# Reshaping a minibinder against an HxlR-like helix-turn-helix protein

The target, an HxlR-like helix-turn-helix family protein from Hyphomicrobiales: MKNTTEPNASSPLLSSTPAFQADPEGEGSCPIREVLDRVGDTWSILVVFNLQTGSLRFNALRRAIEGISQRMLTVTLRSLERDGLVARHVRPTSPPEVTYSLTELGHSLAVPIDVLGQWAVKNREEMRSARSRFDAATED

The starting design, a 76-residue minibinder: PSPEEQEEEDRETSEWASRIRSLVDKIEANKEDYFMADTRAKILLNQAKNLARETKNPELKRRLNELIRRLKKILQ

Structure prediction before any mutation:
Amino acid sequence: MKNTTEPNASSPLLSSTPAFQADPEGEGSCPIREVLDRVGDTWSILVVFNLQTGSLRFNALRRAIEGISQRMLTVTLRSLERDGLVARHVRPTSPPEVTYSLTELGHSLAVPIDVLGQWAVKNREEMRSARSRFDAATED
Amino acid sequence: PSPEEQEEEDRETSEWASRIRSLVDKIEANKEDYFMADTRAKILLNQAKNLARETKNPELKRRLNELIRRLKKILQ
């Protein structure tokens, strides 16, 4: 193993990005892990998809997401708000009108979700075939 | 509602309808490979129906009814 291919450092943005710095808190948390946890959560994805086109009140979201409980929607919205992906707006009416929308950051996350999902859909049969061939070969 | 409030509501509805149309175009172009196409089409159909029912602007209602027809075709 004599040749080590050195990564091309032609992009200064990657070398200066905080994501390449060690986490001084030492919990093992990283931005990639946190994002993967979010995109792996079906309720969070469905909230993002419902808010892509406009803002919605809590009960409109609850009705639009089949099977979600009020408790689970509350937890999901708080998590998305904590991450800066969803904004909660209160209009000072009587009673107060509360709506939810995607932030600019939340809109930007929908793009990689679509890309990853489309890759998974397009490649599902190939992955299934490879798994079948592997399983058949190892059972011998 | 004042004329200014009606114009603002129409602008918001028009922007929402445009975002719905953009997603409908993407789903139609590649439905078999579009991620969660049926689920997303159902979301958009509900939104388009709600907007069409609420708007008093006949041009916006026609735009939304066209989107509803396209979404129903995606889901059949």
């Amino acid at each position: 193993m004599k040749n080590t291919t050195e990564p091309n450092a032609s992009s200064p943005l990657l070398s200066s990005t905080p994501a390449f710095q060690a986490d001084p808190e030492g919990e093992g948390s990283c931005p990639i892990r946190e994002v993967l946890d979010r995109v792996g959560d079906t309720w969070s994805i469905l909230v993002v998809f419902n808010l892509q086109t406009g803002s919605l009140r809590f009960n409109a979201l609850r009705r639009a997401i089949e099977g979600i409980s009020q408790r689970m929607l509350t937890v999901t919205l708080r998590s998305l708000e904590r991450d800066g992906l969803v904004a909660r707006h209160v209009r000072p009416t009587s009673p107060p009108e509360v709506t939810y929308s995607l932030t600019e950051l939340g809109h930007s996350l929908a793009v990689p979700i679509d890309v990853l999902g489309q890759w998974a859909v397009k490649n599902r049969e190939e992955m299934r075939s490879a798994r079948s061939r592997f399983d058949a070969a190892t059972e011998d | 509602p004042s004329p200014e409030e009606q114009e603002e509501e129409d602008r918001e509805t028009s922007e929402w309808a445009s975002r719905i149309r953009s997603l409908v175009d993407k789903i139609e172009a590649n439905k078999e490979d579009y991620f969660m196409a049926d689920t997303r089409a159902k979301i958009l159909l509900n939104q388009a129906k709600n907007l069409a029912r609420e708007t008093k602007n006949p041009e916006l209602k026609r735009r939304l009814n066209e989107l509803i027809r396209r979404l129903k075709k995606i889901l059949q």

The site spans two helical stretches of the target, one carrying F49, N50 and Q52, the other I113, D114, G117 and Q118, along with a loop from T53 to L56. The binder's first helix faces that loop, its second helix lies by F49 and N50, and its own connecting loop reaches toward the stretch around G117.

Every structure and effect described here is a computational prediction, judged at the interface, and none has been measured. Each step makes one or two swaps in the parent, the best design so far.

## The second helix and the connecting loop

The first step is R40Y. The binder's R40, on the second helix, rests against the target's F49, hydrogen bonds to Q52 and forms a salt bridge with D114. What happens to predicted binding is that it drops sharply, and the variant has no reliable placement on the target. Tyrosine could plausibly lie against a phenylalanine, but it has no positive charge to offer D114. Arginine links both helical stretches of the site, which is probably hard to replace. The parent stays.

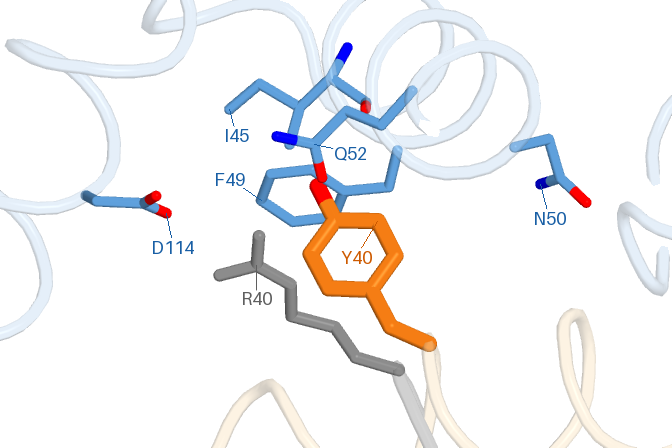
R40Y laid onto the parent's pose near target F49, Q52 and D114, with the old side chain gray, the new one orange and the target's residues blue. These views use one predicted model apiece and draw its polar contacts as dashes; some don't hold up in repeat predictions, and the text doesn't count them.

Next come N30D and D33M, both in the binder's loop. N30 has no consistent contact with the target, while D33 leans on the target's K122. In the model, the pair makes the binder stickier. D30 still has no regular partner, but M33 lies against the target's Q118 and makes a backbone hydrogen bond to it. The binder's F35 also gains a backbone hydrogen bond to D114, and its I43 now touches F49. A flexible, uncharged methionine may let the loop settle more closely, though D30 could also be shaping the loop, so neither swap can take sole credit. Both are carried forward in the new parent.

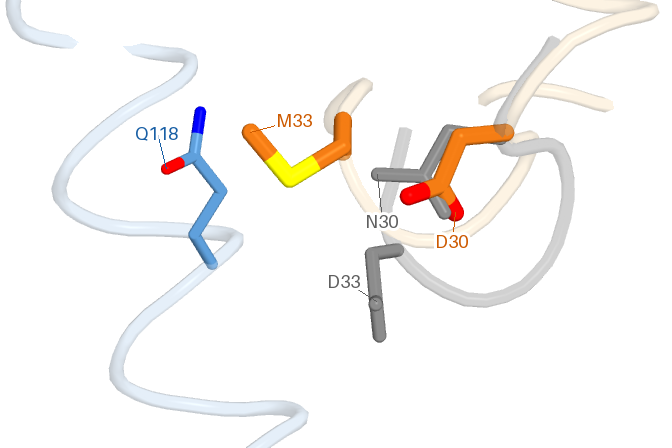
D33M and N30D near target Q118, with the old binder laid onto the new pose.

The following step pairs E32I with Q47K. In the binder's loop, E32 only grazes the target's Q118 and V121. On the second helix, Q47 hydrogen bonds to T53 and to the backbone of N50. Expected affinity is much worse, and no trustworthy complex emerges. Glutamine's amide can both donate and accept hydrogen bonds, whereas lysine only donates and brings a charge. That may spoil the fit, but E32I could also be responsible. Neither swap is kept.

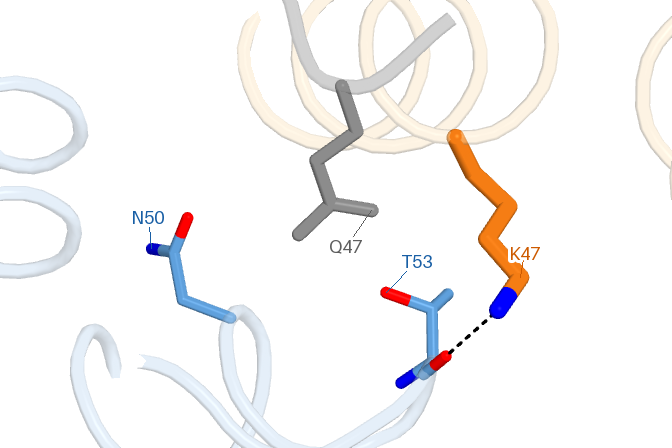
Q47K beside target N50 and T53.

Now take M33S with R40I. The binder's M33 holds the contacts with the target's Q118, and R40 those with F49, Q52 and D114. Predicted binding falls a long way, leaving the binder's position uncertain. Serine offers little surface to Q118, and isoleucine can form neither of arginine's polar interactions. The result agrees with R40Y, so it says little about serine on its own. The parent is unchanged.

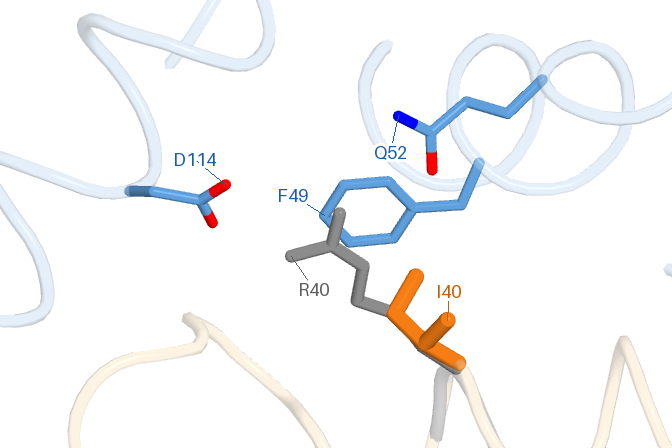
R40I laid onto the parent's pose among target F49, Q52 and D114.

## Around the target's T53

This step combines R19K and Y34F. The binder's R19, on the first helix, lies against the target's T53 and hydrogen bonds to its backbone, while Y34, in the loop, just brushes D114. The two swaps render the modelled binder far less sticky. K19 still touches T53 but loses the hydrogen bond, and F34 brushes D114 as before. These small contact changes do not account for so large a drop, and the blame cannot be divided. Both swaps are set aside, a reminder that conservative substitutions can be costly.

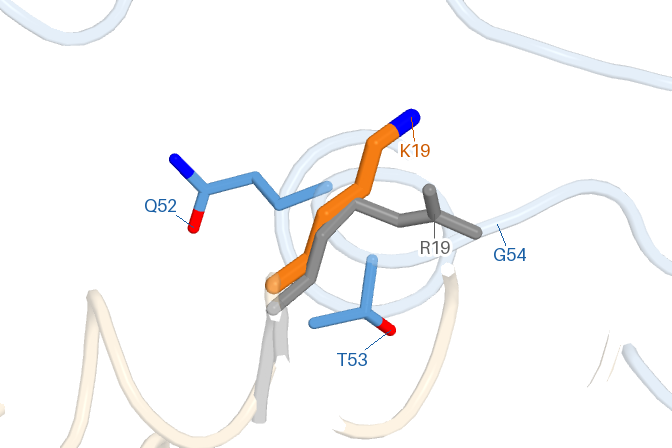
R19K near target Q52, T53 and G54.

Q47H comes next, replacing the binder glutamine that hydrogen bonds to the target's T53 and the N50 backbone. The computed affinity worsens. H47 touches the target's L56 and makes neither hydrogen bond. Histidine has donors and acceptors too, but its rigid ring probably cannot put them where the amide does. Glutamine stays.

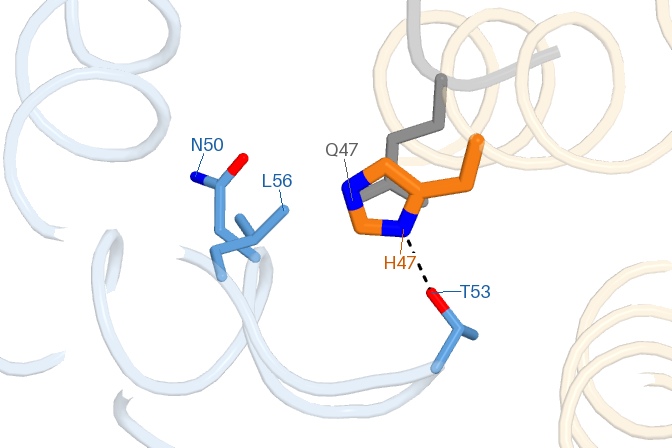
Q47H with target N50, T53 and L56.

W16L and I43Q then change both helices at once. The binder's W16 covers the target's T53, G54 and L56 and hydrogen bonds to T53, including its backbone. I43 sits against F49 and N50. Binding is predicted to go down steeply, with no dependable docking arrangement. Leucine is smaller than tryptophan and its side chain cannot hydrogen bond, while glutamine puts a polar group beside an aromatic ring where a hydrophobic one had been. Either could explain the loss, and the parent remains.

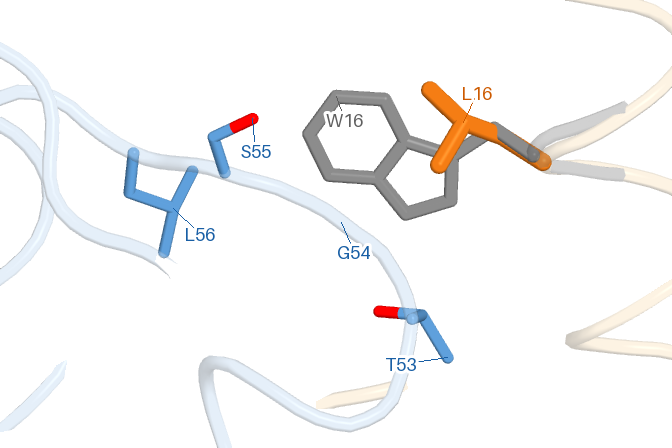
W16L laid onto the parent's pose along target T53, G54, S55 and L56.

## The binder's loop and the helices beneath it

The next swap is M33Y, at the binder position that contacts the target's Q118 through both a backbone hydrogen bond and close packing. Tyrosine leaves the binder less sticky in the prediction. Y33 lies against V121 and K122 instead, and the backbone hydrogen bond from the binder's F35 to D114 disappears. The bulky ring seems to shift how the loop sits, showing how a side chain can affect a neighbour's backbone contacts. Methionine is retained.

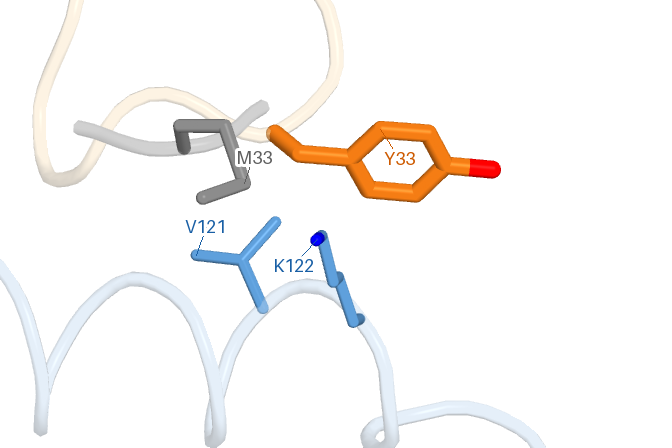
M33Y by target V121 and K122, with the old binder laid onto the new pose.

Further along the loop are F35Y and M36E. The binder's F35 nestles against the target's F49, I113 and G117, with its backbone bonded to D114, and M36 also touches F49. Modelled affinity is greatly reduced, and the binder finds no convincing position. Both swaps bring polar groups to a largely nonpolar patch, where burying a hydroxyl or a carboxylate is likely to be expensive. Their separate costs are unknown, and neither goes forward.

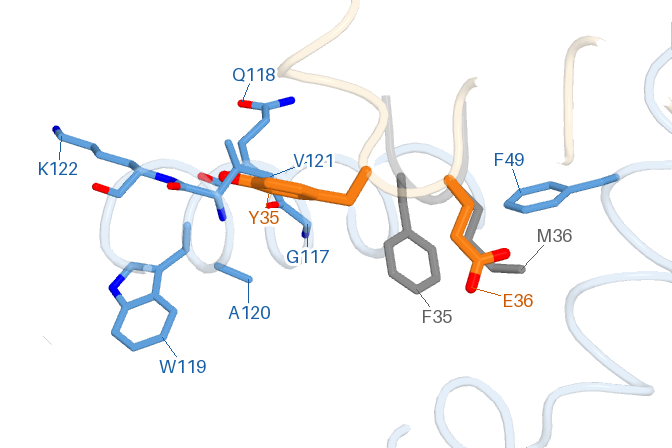
F35Y and M36E laid onto the parent's pose near target F49 and the stretch from G117 to K122.

## The first helix

Here the swap is W16R, at the binder tryptophan that spans the target's T53, G54 and L56 and hydrogen bonds to T53. What happens to predicted binding is that it rises substantially. R16 keeps contact with T53 and G54, gives up L56 and the T53 hydrogen bonds, and bonds to the backbone of S55. Arginine's long chain can lie along the loop while its tip donates to the backbone, which may suit this polar surface better than a rigid ring does. The contacts alone do not explain the size of the gain. This variant becomes the parent.

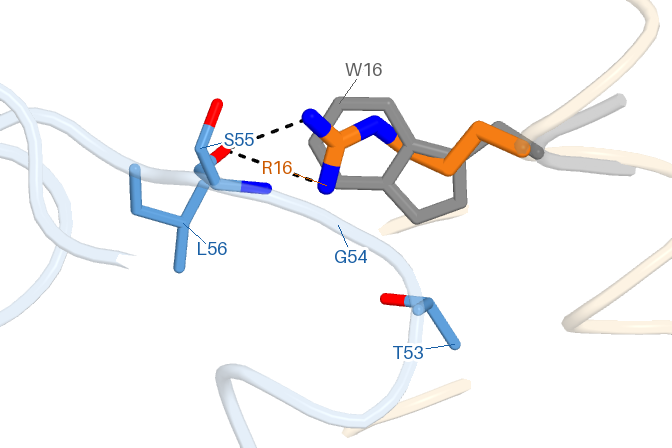
W16R against target T53, G54, S55 and L56.

One turn along the helix, R19L replaces the binder arginine that touches the target's T53 and bonds to its backbone. In the model, the binder is about as sticky as before. L19 keeps the contact without the hydrogen bond, while the binder's R16 trades its packing against T53 for a bond to that residue's backbone. R16 may be compensating, and the bond from position 19 appears dispensable here. That makes it doubtful that its loss alone explains the R19K and Y34F result. With no clear gain, R19 stays.

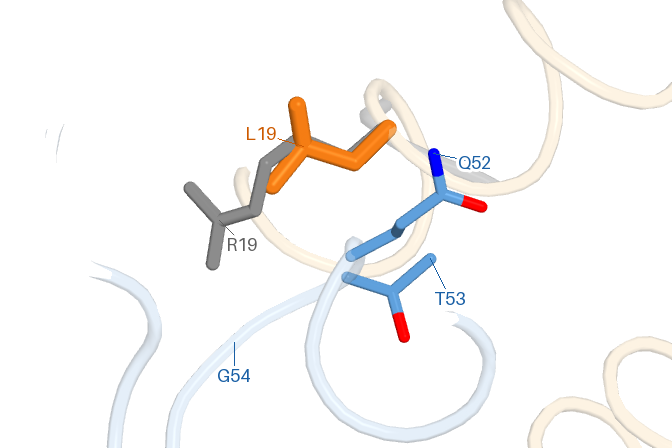
R19L near target Q52, T53 and G54.

## Around the target's F49

R40L returns to the binder arginine that joins the target's F49, Q52 and D114. Expected affinity is far lower, and the complex cannot be placed with any assurance. Leucine could supply a hydrophobic surface for F49 but nothing for the two polar partners. As with tyrosine, nonpolar contact seems a poor substitute for charge and reach. The parent stands.

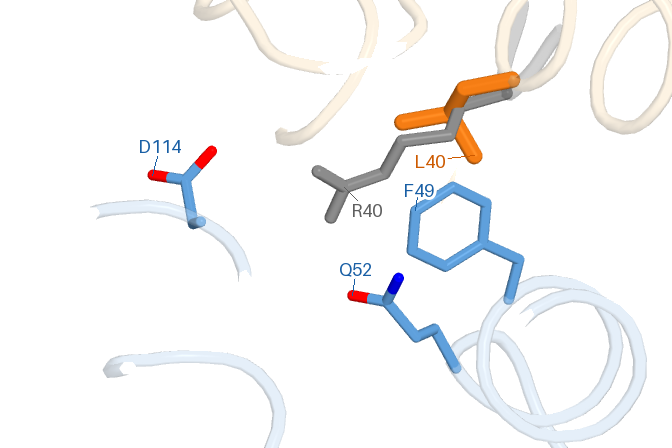
R40L among target F49, Q52 and D114.

The next step joins M33Y to M36F. The binder's M33 engages the target's Q118, and M36 rests on F49. Computed binding goes down markedly. Y33 touches Q118 without the backbone hydrogen bond, and F36 reaches I45 as well as F49. Elsewhere in the binder, Y34 settles against D114 and R16 loses its packing with T53. Two added rings may crowd the loop, and the new contacts evidently do not compensate. M33Y was already unfavorable in an earlier parent, so the share due to M36F is unclear. Both methionines stay.

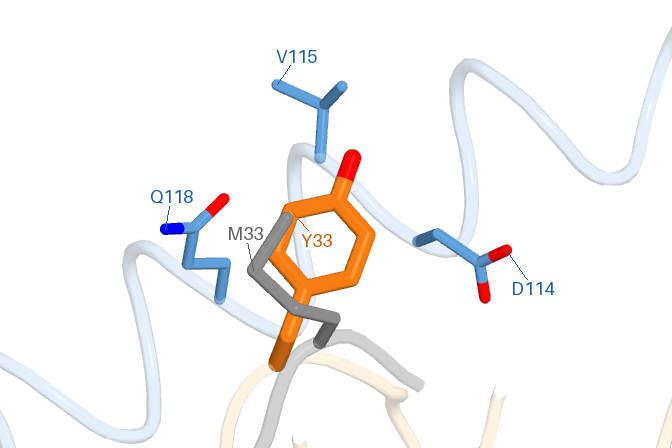
M33Y near target D114, V115 and Q118.

R40Y is then paired with I43V. The binder's R40 has its usual partners, F49, Q52 and D114, and I43 now lies against the target's N50 alone. The pair makes the predicted binder much less sticky, with no credible bound arrangement. R40Y did the same by itself, so losing arginine is probably sufficient, and the slightly smaller valine cannot be judged. The parent is kept.

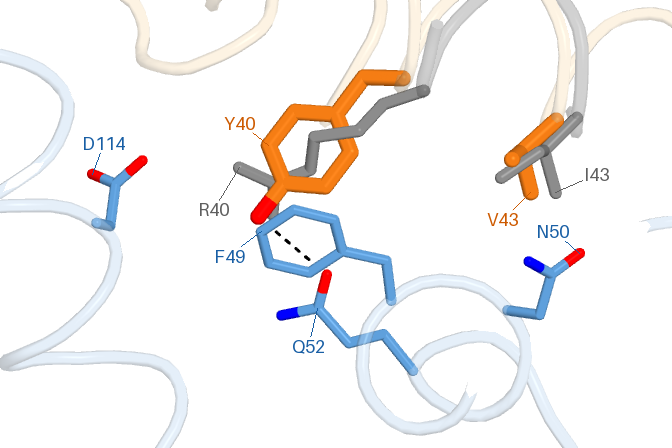
R40Y and I43V with target F49, N50, Q52 and D114.

F35L changes the binder ring that touches the target's F49, I113 and G117, at the residue whose backbone bonds to D114. Predicted affinity worsens greatly. L35 retains only the contact with G117. The binder's M33 loses its backbone bond to Q118, while Y34 comes to rest on D114. Glycine has no side chain, so it leaves room that a broad ring can fill while reaching F49 and I113. Leucine is hydrophobic too, but apparently too small for the job. Phenylalanine stays.

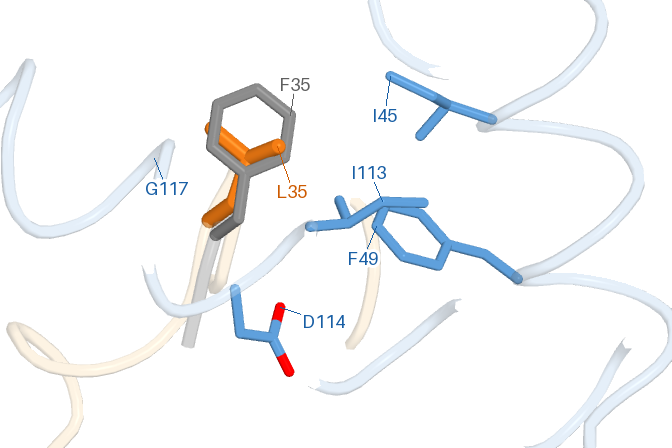
F35L with target I45, F49, I113, D114 and G117.

Another step combines R16L with F35L. The binder's R16 lies along the target's T53 and G54 and bonds to the S55 backbone, while F35 contacts F49, I113, G117 and D114. Modelled binding drops heavily, and no well-defined complex forms. Leucine at 16 cannot make arginine's side-chain hydrogen bond, which may add to the damage, but F35L is already very costly alone. Neither swap is adopted.

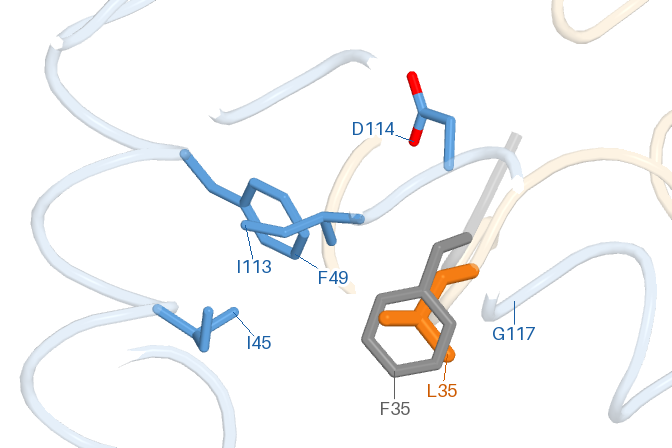
F35L shown against target I45, F49, I113, D114 and G117.

## What the target asks of a binder

The best design carries W16R, N30D and D33M, and its sequence is: PSPEEQEEEDRETSERASRIRSLVDKIEADKEMYFMADTRAKILLNQAKNLARETKNPELKRRLNELIRRLKKILQ

It is predicted to bind far better than the starting design, with a confidently modelled interface.

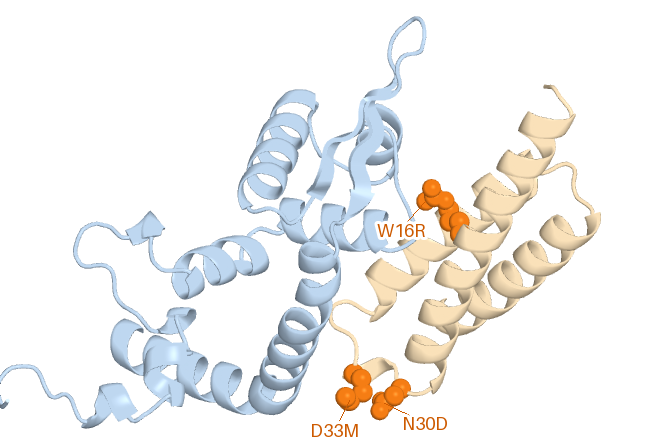
The whole final complex, with the target pale blue, the binder pale orange and the side chains changed by W16R, N30D and D33M as orange spheres.

At the center, the predictions favor arginine at binder position 40, reaching the target's F49, Q52 and D114, and phenylalanine at 35, filling the space by F49, I113 and G117. Along the target's loop, they favor arginine at 16, within reach of the S55 backbone, and glutamine at 47, bonding to N50 and T53. Position 19 accepts arginine or leucine when R16 is present.

In the binder's loop, they favor methionine at 33 beside Q118, though its gain was seen only together with D30. M36 and I43 supply nonpolar contact with F49 and N50 and are reasonable to keep, although neither was changed alone.

The clearest things to avoid, on these predictions, are uncharged replacements at 40, a smaller aliphatic side chain at 35, histidine at 47 and a bulky ring at 33. Polar groups on the patch around the target's F49 also look risky, though that evidence comes only from paired swaps.